# Mutating a minibinder against a molybdenum cofactor carrier

The site on the molybdenum cofactor carrier from Magnetococcus mixes aliphatic and aromatic side chains with charged groups and exposed backbone. A binder must cover this nonpolar surface without leaving the polar groups unpaired.

Target sequence: MLKKIISGGQTGVDRGALDAALSQGLLCGGWVPANRRAEDGPIPPRYPVRALVRGGYLVRNRLNVQDSDATLIITDGALSGGTARSVEFARRLGRPFLVLQITRCLQDADLLIKLCQWLKVYDVQVLNVAGPRESRKPGIYQLTRQFLVQLIKRSQDPCPLDQPYEGTPHNAL

Starting minibinder: MLEKALKSDNPEIREIAEIYDEVDKFILKMNDGEFPEERYKFAVRHLREYLKARGLMSEDEDDD

Modelled complex:
């Protein structure tokens, strides 16, 4: 069962994921750059994220992939920059990942069902969410927030793969 | 192991295996044909443990 969403705390996809989790009472967190750096200024204290002592976006991306069970990339277009690096880290670490072209995939009436099955098949409890910052893809924050609210709600519903006992526990950050 | 489960005479095993197969196809479609080899290992392990917990697979049928 999905228990926690983590992200890098940046504007756009990262912030949309944190706000979706907070609005639904899901645990959230993640590593963020030193000094809580983001393009809109320091990440507000209400986000329960953990700042690096030193280091920037690349180290943050690697640690968030490492400290999660799977990575969901939310994008609209080609992968580039830190988002492409998160896929490379997931590949190297053998972590499941999925690339969601958000505007195309919203046409799929079964998208939420398929994503919930993906979470169940991989026993994902801590989901890392990554994607472009707001300045690169204006409007991606709201799309991400709205989508993840629905994913979180759907992920709490019973499914055919539910088992009589819980899977192996994972430590939270 | 997924191929065998998809062809099982037991409809409960087939139904479960079809969900795993659909997730595989979904990932390949979404990732433009790219899929980490580790996904197969995780999915097969989870399916195996699920079937064992339901009494639908014995430990002796585990080939890995």
């Amino acid at each position: 069962m999905l228990k926690k969403i983590i992200s890098g705390g940046q504007t756009g996809v990262d912030r949309g994921a944190l706000d979706a989790a907070l609005s639904q009472g899901l645990l959230c967190g993640g590593w963020v750059p030193a000094n809580r750096r983001a393009e809109d200024g320091p990440i507000p204290p209400r986000y329960p994220v953990r700042a690096l002592v030193r280091g920037g976006y690349l180290v943050r991306n690697r640690l968030n992939v490492q400290d999660s069970d799977a990575t969901l990339i939310i994008t609209d277009g080609a992968l580039s920059g830190g988002t492409a690096r998160s896929v490379e880290f997931a590949r190297r670490l053998g972590r499941p990942f999925l690339v969601l072209q958000i505007t195309r995939c919203l046409q799929d009436a079964d998208l939420l069902i398929k994503l919930c099955q993906w979470l169940k098949v991989y026993d994902v409890q801590v989901l890392n969410v990554a994607g472009p910052r707001e300045s690169r893809k204006p409007g991606i924050y709201q799309l991400t927030r709205q989508f993840l609210v629905q994913l979180i709600k759907r992920s709490q519903d019973p499914c055919p793969l539910d088992q009589p006992y819980e899977g192996t526990p994972h430590n939270a950050l | 192991m997924l191929e065998k489960a998809l062809k099982s005479d037991n409809p409960e095993i087939r139904e479960i295996a079809e969900i795993y197969d659909e997730v595989d196809k979904f990932i390949l479609k979404m990732n433009d044909g790219e899929f980490p080899e580790e996904r197969y290992k995780f999915a097969v392990r989870h399916l195996r443990e699920y079937l064992k917990a339901r009494g639908l697979m014995s430990e002796d049928e585990d080939d890995d």

All structures and effects on binding were computed, and none was measured. At each step, a script mutated the best design so far, called the parent. Residues numbered up to 64 belong to the binder, and all higher numbers to the target.

## Step 1: N31H/E38D

Binder Asn31, in helix 2, hydrogen-bonded to the target's strand backbone at Phe97 and Val99, while Glu38, in helix 3, grazed Gly94. For N31H/E38D, predicted affinity rose, and the variant became the parent. His31 kept the Val99 bond and lay against Phe97, Leu98 and Val99. Asp38 took over from Glu34 in a salt bridge with Arg91, and Asp32 paired with Arg104. Wider strand coverage or better charge pairing may have helped.

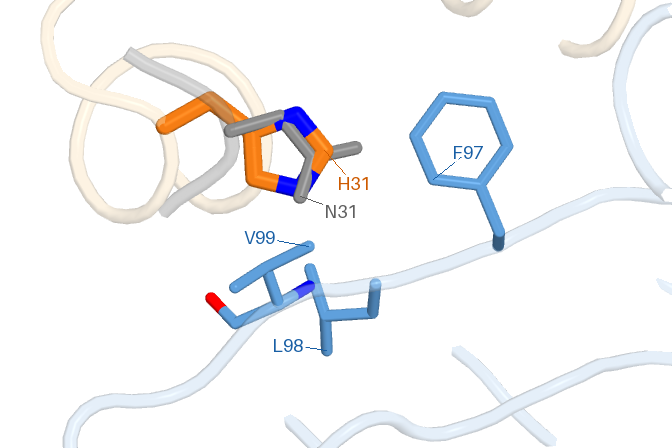
N31H beside target Phe97, Leu98 and Val99, with the old side chain gray, the new one orange and the target blue. In every panel, a dashed line is a polar contact in that particular model; some don't hold up in repeat predictions, and the text doesn't count them.

## Step 2: V23A/F42H/Y50K

Val23, in helix 2, contacted target Gln117, Trp118 and Val121. In helix 3, Phe42 covered Gly94 through Pro96 and Tyr122, and Tyr50 met Leu161. Predicted binding strength for V23A/F42H/Y50K seemed far lower than the parent's. No reliable complex emerged, perhaps because smaller or more polar side chains left hydrophobic surface uncovered.

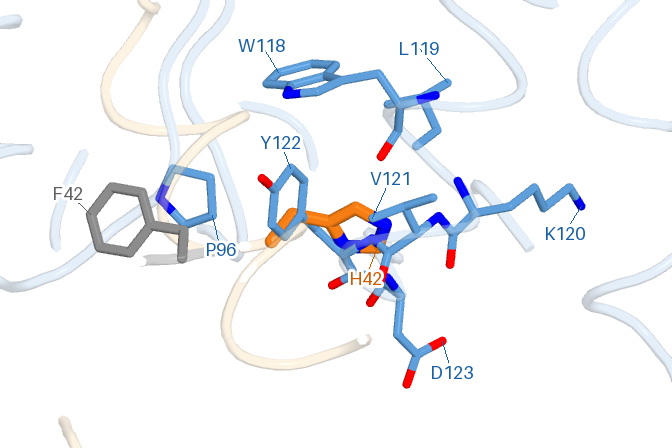
F42H on the parent's pose, near target Pro96, Val121 and Tyr122.

## Step 3: Y20M/M30V/A43V

In helix 2, Tyr20 hydrogen-bonded to the target's Val121 backbone, and Met30 touched Leu98 and Leu100. Ala43, in helix 3, brushed Tyr122. The computed consequence of Y20M/M30V/A43V was greatly weakened binding. The binder's placement became uncertain; a short, branched valine may not have reached the leucines, or the ring at 20 may have been missed.

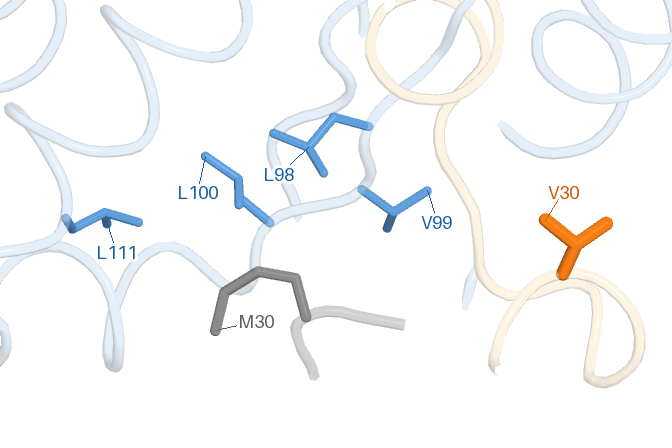
M30V on the parent's pose, near target Leu98 and Leu100.

## Step 4: M30R/D38E

Met30 rested on target Leu98 and Leu100, and Asp38 paired with Arg91. Checked in silico, M30R/D38E looked like a large downgrade, and the parent stayed. No dependable pose was found. Since the starting design had accommodated Glu38, a positive charge among the leucines was the likelier cause.

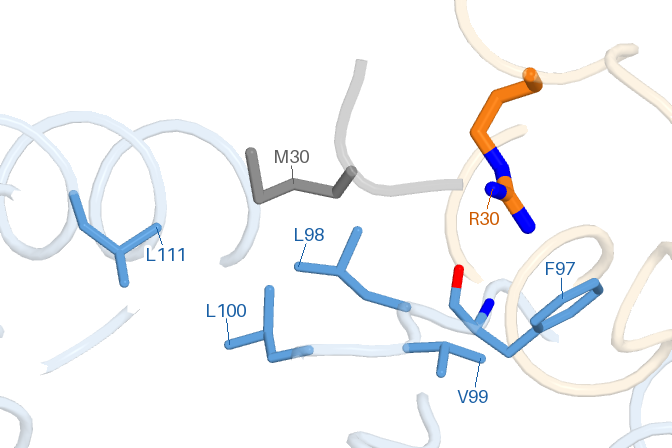
M30R on the parent's pose, near target Leu98, Leu100 and Leu111.

## Step 5: I19L/Y20H

Ile19, in helix 2, touched target Leu161, and Tyr20 both packed and hydrogen-bonded at Val121. With I19L/Y20H in place, predicted binding fell sharply. The complex was poorly defined, possibly because altered branching and a smaller, polar ring fitted this nonpolar patch less well.

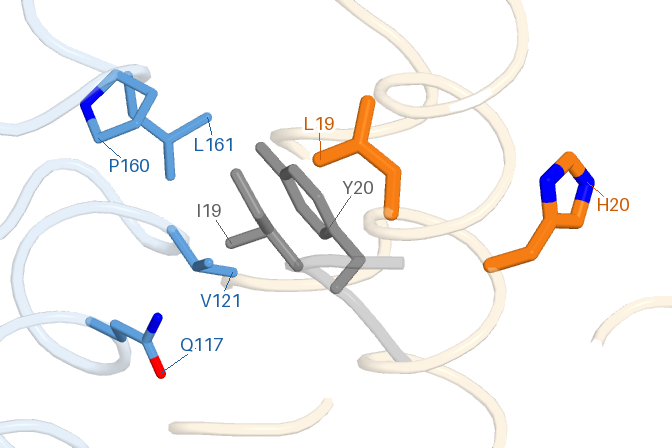
I19L/Y20H on the parent's pose, near target Gln117, Val121, Pro160 and Leu161.

## Step 6: E15R/F42I/H46F

Glu15, in helix 2, had no stable target contact. Phe42 covered Gly94 through Pro96, and both it and His46 touched Tyr122. For E15R/F42I/H46F, modelled affinity rose, and all three mutations were kept. Arg15 hydrogen-bonded to the Pro160 backbone, while Ile42 and Phe46 each lay against Pro96 and Tyr122. Both the added polar anchor and the more hydrophobic helix 3 could have contributed.

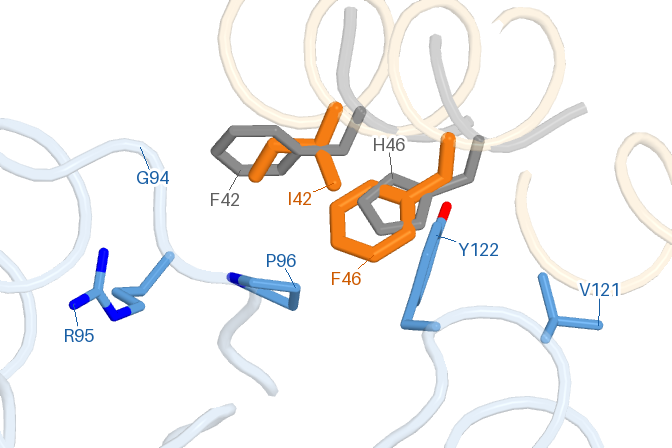
F42I/H46F beside target Pro96 and Tyr122.

## Step 7: Y20F/F35H/Y50R

Tyr20 bonded to the target's Val121 backbone and, like Tyr50, touched Leu161. Phe35, in the loop between helices 2 and 3, contacted Val87, Arg91 and Phe97. Computed binding strength for Y20F/F35H/Y50R seemed far below the parent's. No trustworthy pose remained to explain why this combination fared poorly.

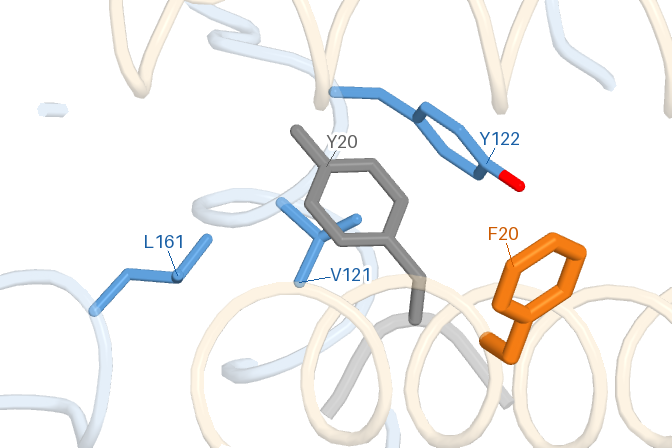
Y20F on the parent's pose, near target Val121, Tyr122 and Leu161.

## Step 8: E12L/F46P

Glu12, early in helix 2, lay against target Tyr165, and Phe46 against Pro96 and Tyr122. The predicted consequence of E12L/F46P was much weaker binding. The binder could not be placed reliably. Proline removes the aromatic ring and lacks a backbone amide hydrogen, so it may also have distorted helix 3.

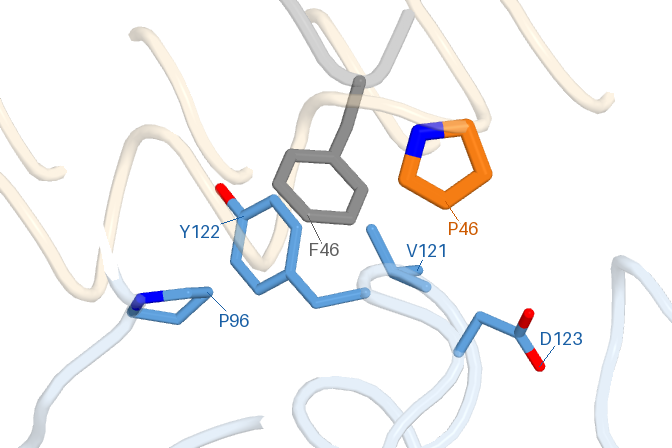
F46P on the parent's pose, near target Pro96 and Tyr122.

## Step 9: I27E/H31M/R54G

Ile27, in helix 2, contacted target Leu98 and Trp118, and His31 bonded to the Val99 backbone. Arg54, in helix 3, had no lasting partner. Checked in silico, I27E/H31M/R54G looked like a major downgrade. No clear pose formed. A carboxylate against leucine and tryptophan was a plausible cause, although glycine can also loosen a helix.

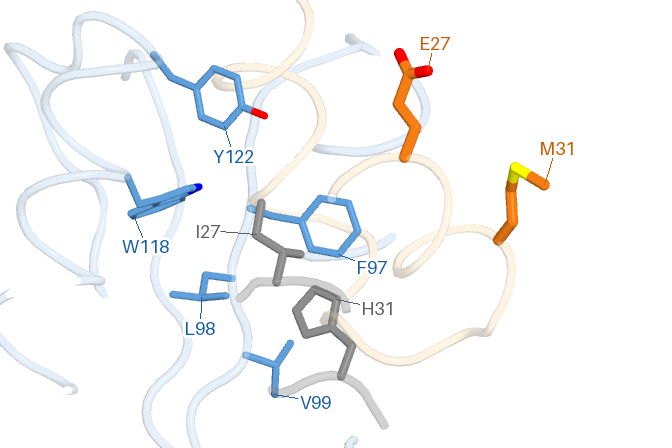
I27E/H31M on the parent's pose, near target Leu98, Val99 and Trp118.

## Step 10: F26L/D32E/A43Q

Phe26, in helix 2, sat among target Leu98, Leu111, Lys114 and Leu115. The loop's Asp32 paired with Arg104, and Ala43 grazed Tyr122. With F26L/D32E/A43Q in place, expected binding fell steeply. The interface was unresolved; leucine may have underfilled the pocket, or glutamine crowded Tyr122.

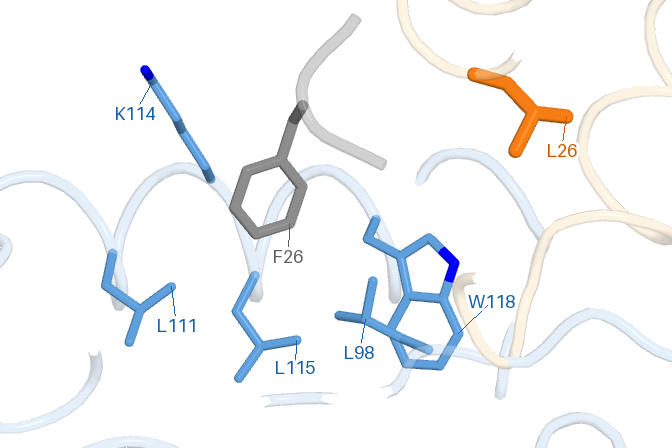
F26L on the parent's pose, near target Leu98, Leu111, Lys114 and Leu115.

## Step 11: Y20F/I27T/K29E

Tyr20 contacted target Val121 and Leu161, Ile27 touched Leu98 and Trp118, and Lys29, in helix 2, lay near the like-charged Lys114. For Y20F/I27T/K29E, predicted affinity rose, giving a new parent. Phe20 kept its packing without the hydrogen bond to Val121, Thr27 retained only Leu98, and Glu29 formed a salt bridge with Arg104. Exchanging repulsion for attraction probably outweighed the lost contacts.

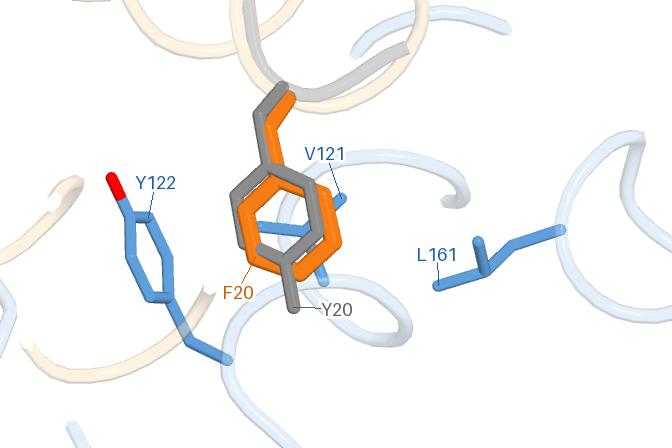
Y20F beside target Val121, Tyr122 and Leu161.

## Step 12: R15K/F35G

Arg15 hydrogen-bonded to the target backbone at Pro160 and Gln163 and lay on Tyr165. Phe35 covered Val87, Arg91 and Phe97. Modelled binding strength for R15K/F35G seemed far lower than the parent's. No credible complex resulted, perhaps because lysine lacks arginine's flat, multiple-donor group and glycine offers no side chain for packing.

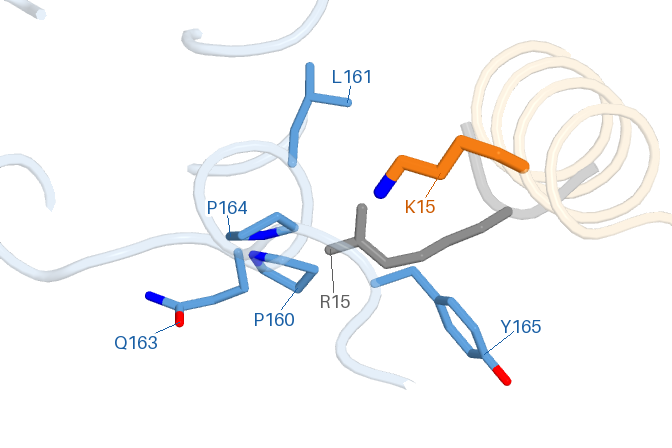
R15K on the parent's pose, near target Pro160, Gln163 and Tyr165.

## Step 13: R15Q/F35H/A43V

Arg15 held the target backbone at Pro160 and Gln163, Phe35 met Val87, Arg91 and Phe97, and Ala43 skimmed Tyr122. The computed consequence of R15Q/F35H/A43V was severely weakened binding. The pose was again uncertain. The shorter glutamine may not have bridged the backbone groups, but position 35 had changed too.

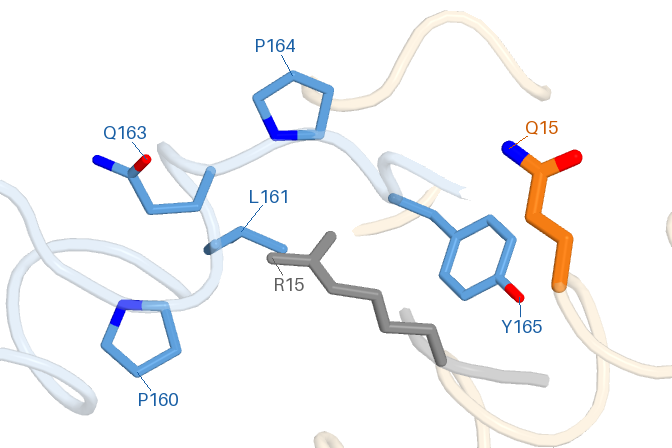
R15Q on the parent's pose, near target Pro160, Gln163 and Tyr165.

## Step 14: I19K/F35I/I42V

Ile19 touched target Pro160 and Leu161, Phe35 touched Val87, Arg91 and Phe97, and Ile42 touched Pro96 and Tyr122. Checked in silico, I19K/F35I/I42V looked like a downgrade and was dropped. Lys19 met Tyr165 instead, Ile35 lost steady contact, and Val42 reached Gly94 and Pro96 but not Tyr122. Phe20 and Tyr50 also left Leu161. The lost packing apparently outweighed a new salt bridge between Glu29 and Lys114.

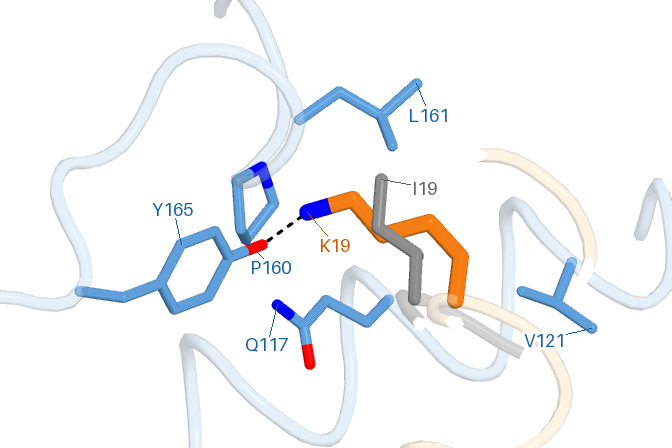
I19K beside target Pro160, Leu161 and Tyr165.

## Step 15: A43V/R48K

In helix 3, Ala43 only brushed target Tyr122, and Arg48 had no regular contact. With A43V/R48K in place, predicted binding rose, and both were carried forward. Val43 packed against Tyr122 while Lys48 stayed free, suggesting that valine filled a small gap. Its presence in steps 3 and 13 had therefore probably not caused those losses by itself.

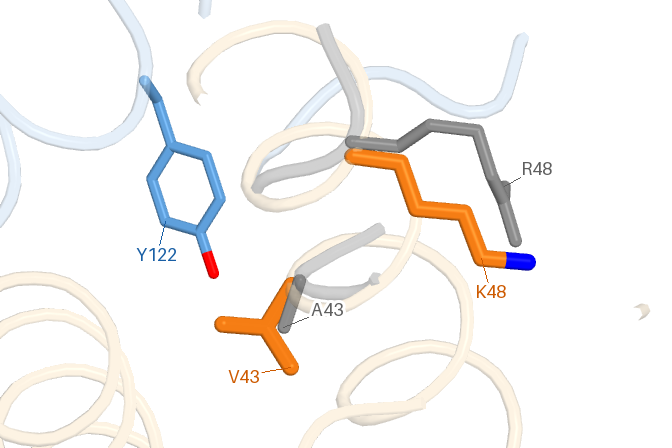
A43V/R48K, shown with target Tyr122.

## Step 16: R15S/V23A/I42L

Arg15 bonded to the target backbone at Pro160 and Gln163. Val23 contacted Gln117, Trp118, Val121 and Tyr122, and Ile42 met Pro96 and Tyr122. For R15S/V23A/I42L, computed affinity fell far below the parent's. No firm pose was obtained. Serine was probably too short for the backbone bonds, and alanine may have left a central cavity.

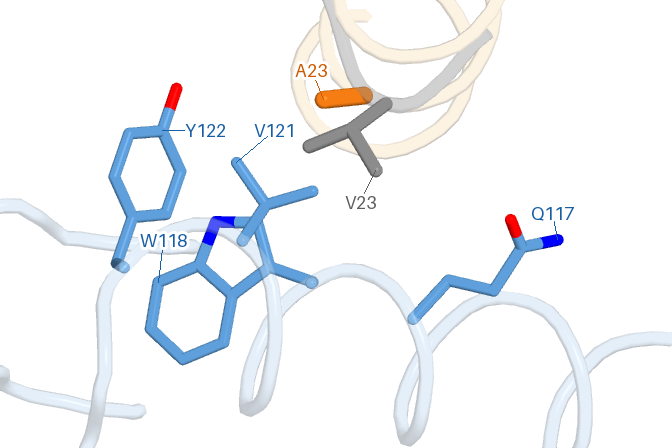
V23A on the parent's pose, near target Gln117, Trp118, Val121 and Tyr122.

## Step 17: E22D/F35H

Glu22, in helix 2, grazed target Gln117, and Phe35 lay on Val87, Arg91 and Phe97. Predicted binding strength for E22D/F35H seemed much lower than the parent's. The binder shifted: Asp22 paired with Lys114 but approached the like-charged Asp110, and His35 had no stable partner. Arg15 lost its Gln163 bond and Phe20 left Leu161, so the new salt bridge may have come at the expense of the overall fit.

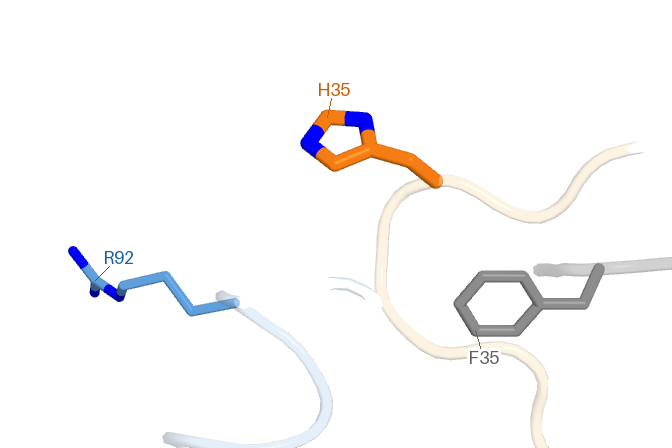
F35H near target Arg92, with the parent laid onto the variant's pose.

## Step 18: D24F/F35H/Y50R

Asp24, in helix 2, had no persistent target contact. Phe35 covered Val87, Arg91 and Phe97, and Tyr50 packed and hydrogen-bonded at Leu161. The modelled consequence of D24F/F35H/Y50R was strengthened binding, and the variant was kept. His35 hydrogen-bonded to Arg91 while still touching Phe97, and Arg50 bonded to the Lys120 and Val121 backbone. Arg39 gained a bond to the Phe97 backbone, whereas His31 lost its bond to Val99.

These new bonds may explain the gain; Phe24 made no steady contact, leaving its role unclear. Every mutation from step 7 was now in the parent, so their effects seemed to depend on the surrounding sequence.

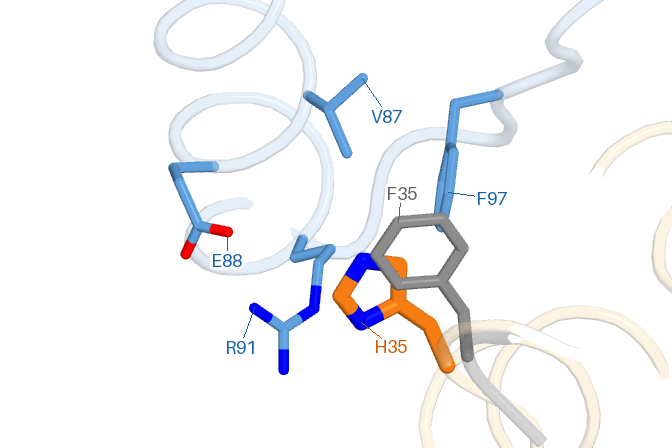
F35H beside target Val87, Glu88, Arg91 and Phe97.

## The final design

The best design combined steps 1, 6, 11, 15 and 18. It was predicted to bind far better than the starting design, through a confidently modelled interface.

Final sequence: MLEKALKSDNPEIRRIAEIFDEVFKFTLEMHDGEHPEDRYKIVVRFLKERLKARGLMSEDEDDD

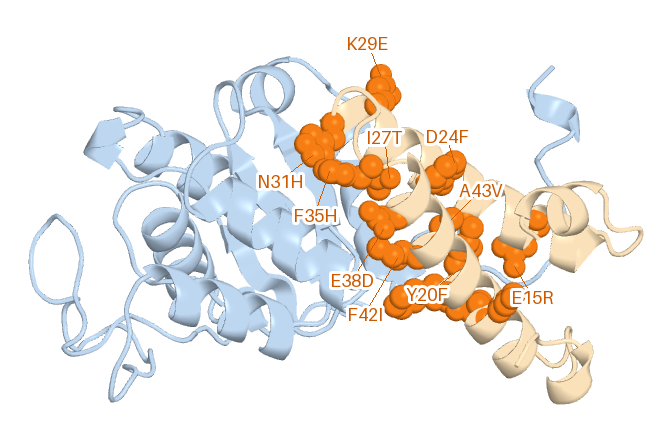
The final complex, with the target pale blue, the binder pale orange and side chains that differ from the start as orange spheres.

## What this target wants from a binder

The predictions favored a nonpolar core on two binder helices. On helix 2, Ile19 and Phe20 covered target Leu161, Val23 met Trp118 and Val121, and Phe26 and Met30 covered the leucines around Leu98, with a small, uncharged Thr27 alongside. On helix 3, Ile42, Val43 and Phe46 surrounded target Tyr122.

At the rim, they favored long hydrogen-bond donors facing the target backbone: Arg15 at Pro160 and Gln163, Arg39 at Phe97, and Arg50 at Lys120 and Val121. Acidic side chains suited the target's arginines, with Asp38 at Arg91 and Glu29 near Arg104, although the latter pairing did not persist in the final model. Position 35 accepted phenylalanine or, in one context only, histidine.

The predictions disfavored variants with charge at 19, 27 or 30, smaller side chains at 23, 26 or 30, replacements for Arg15, or proline in helix 3. Because mutations always came in groups, these preferences remained inferences about each position.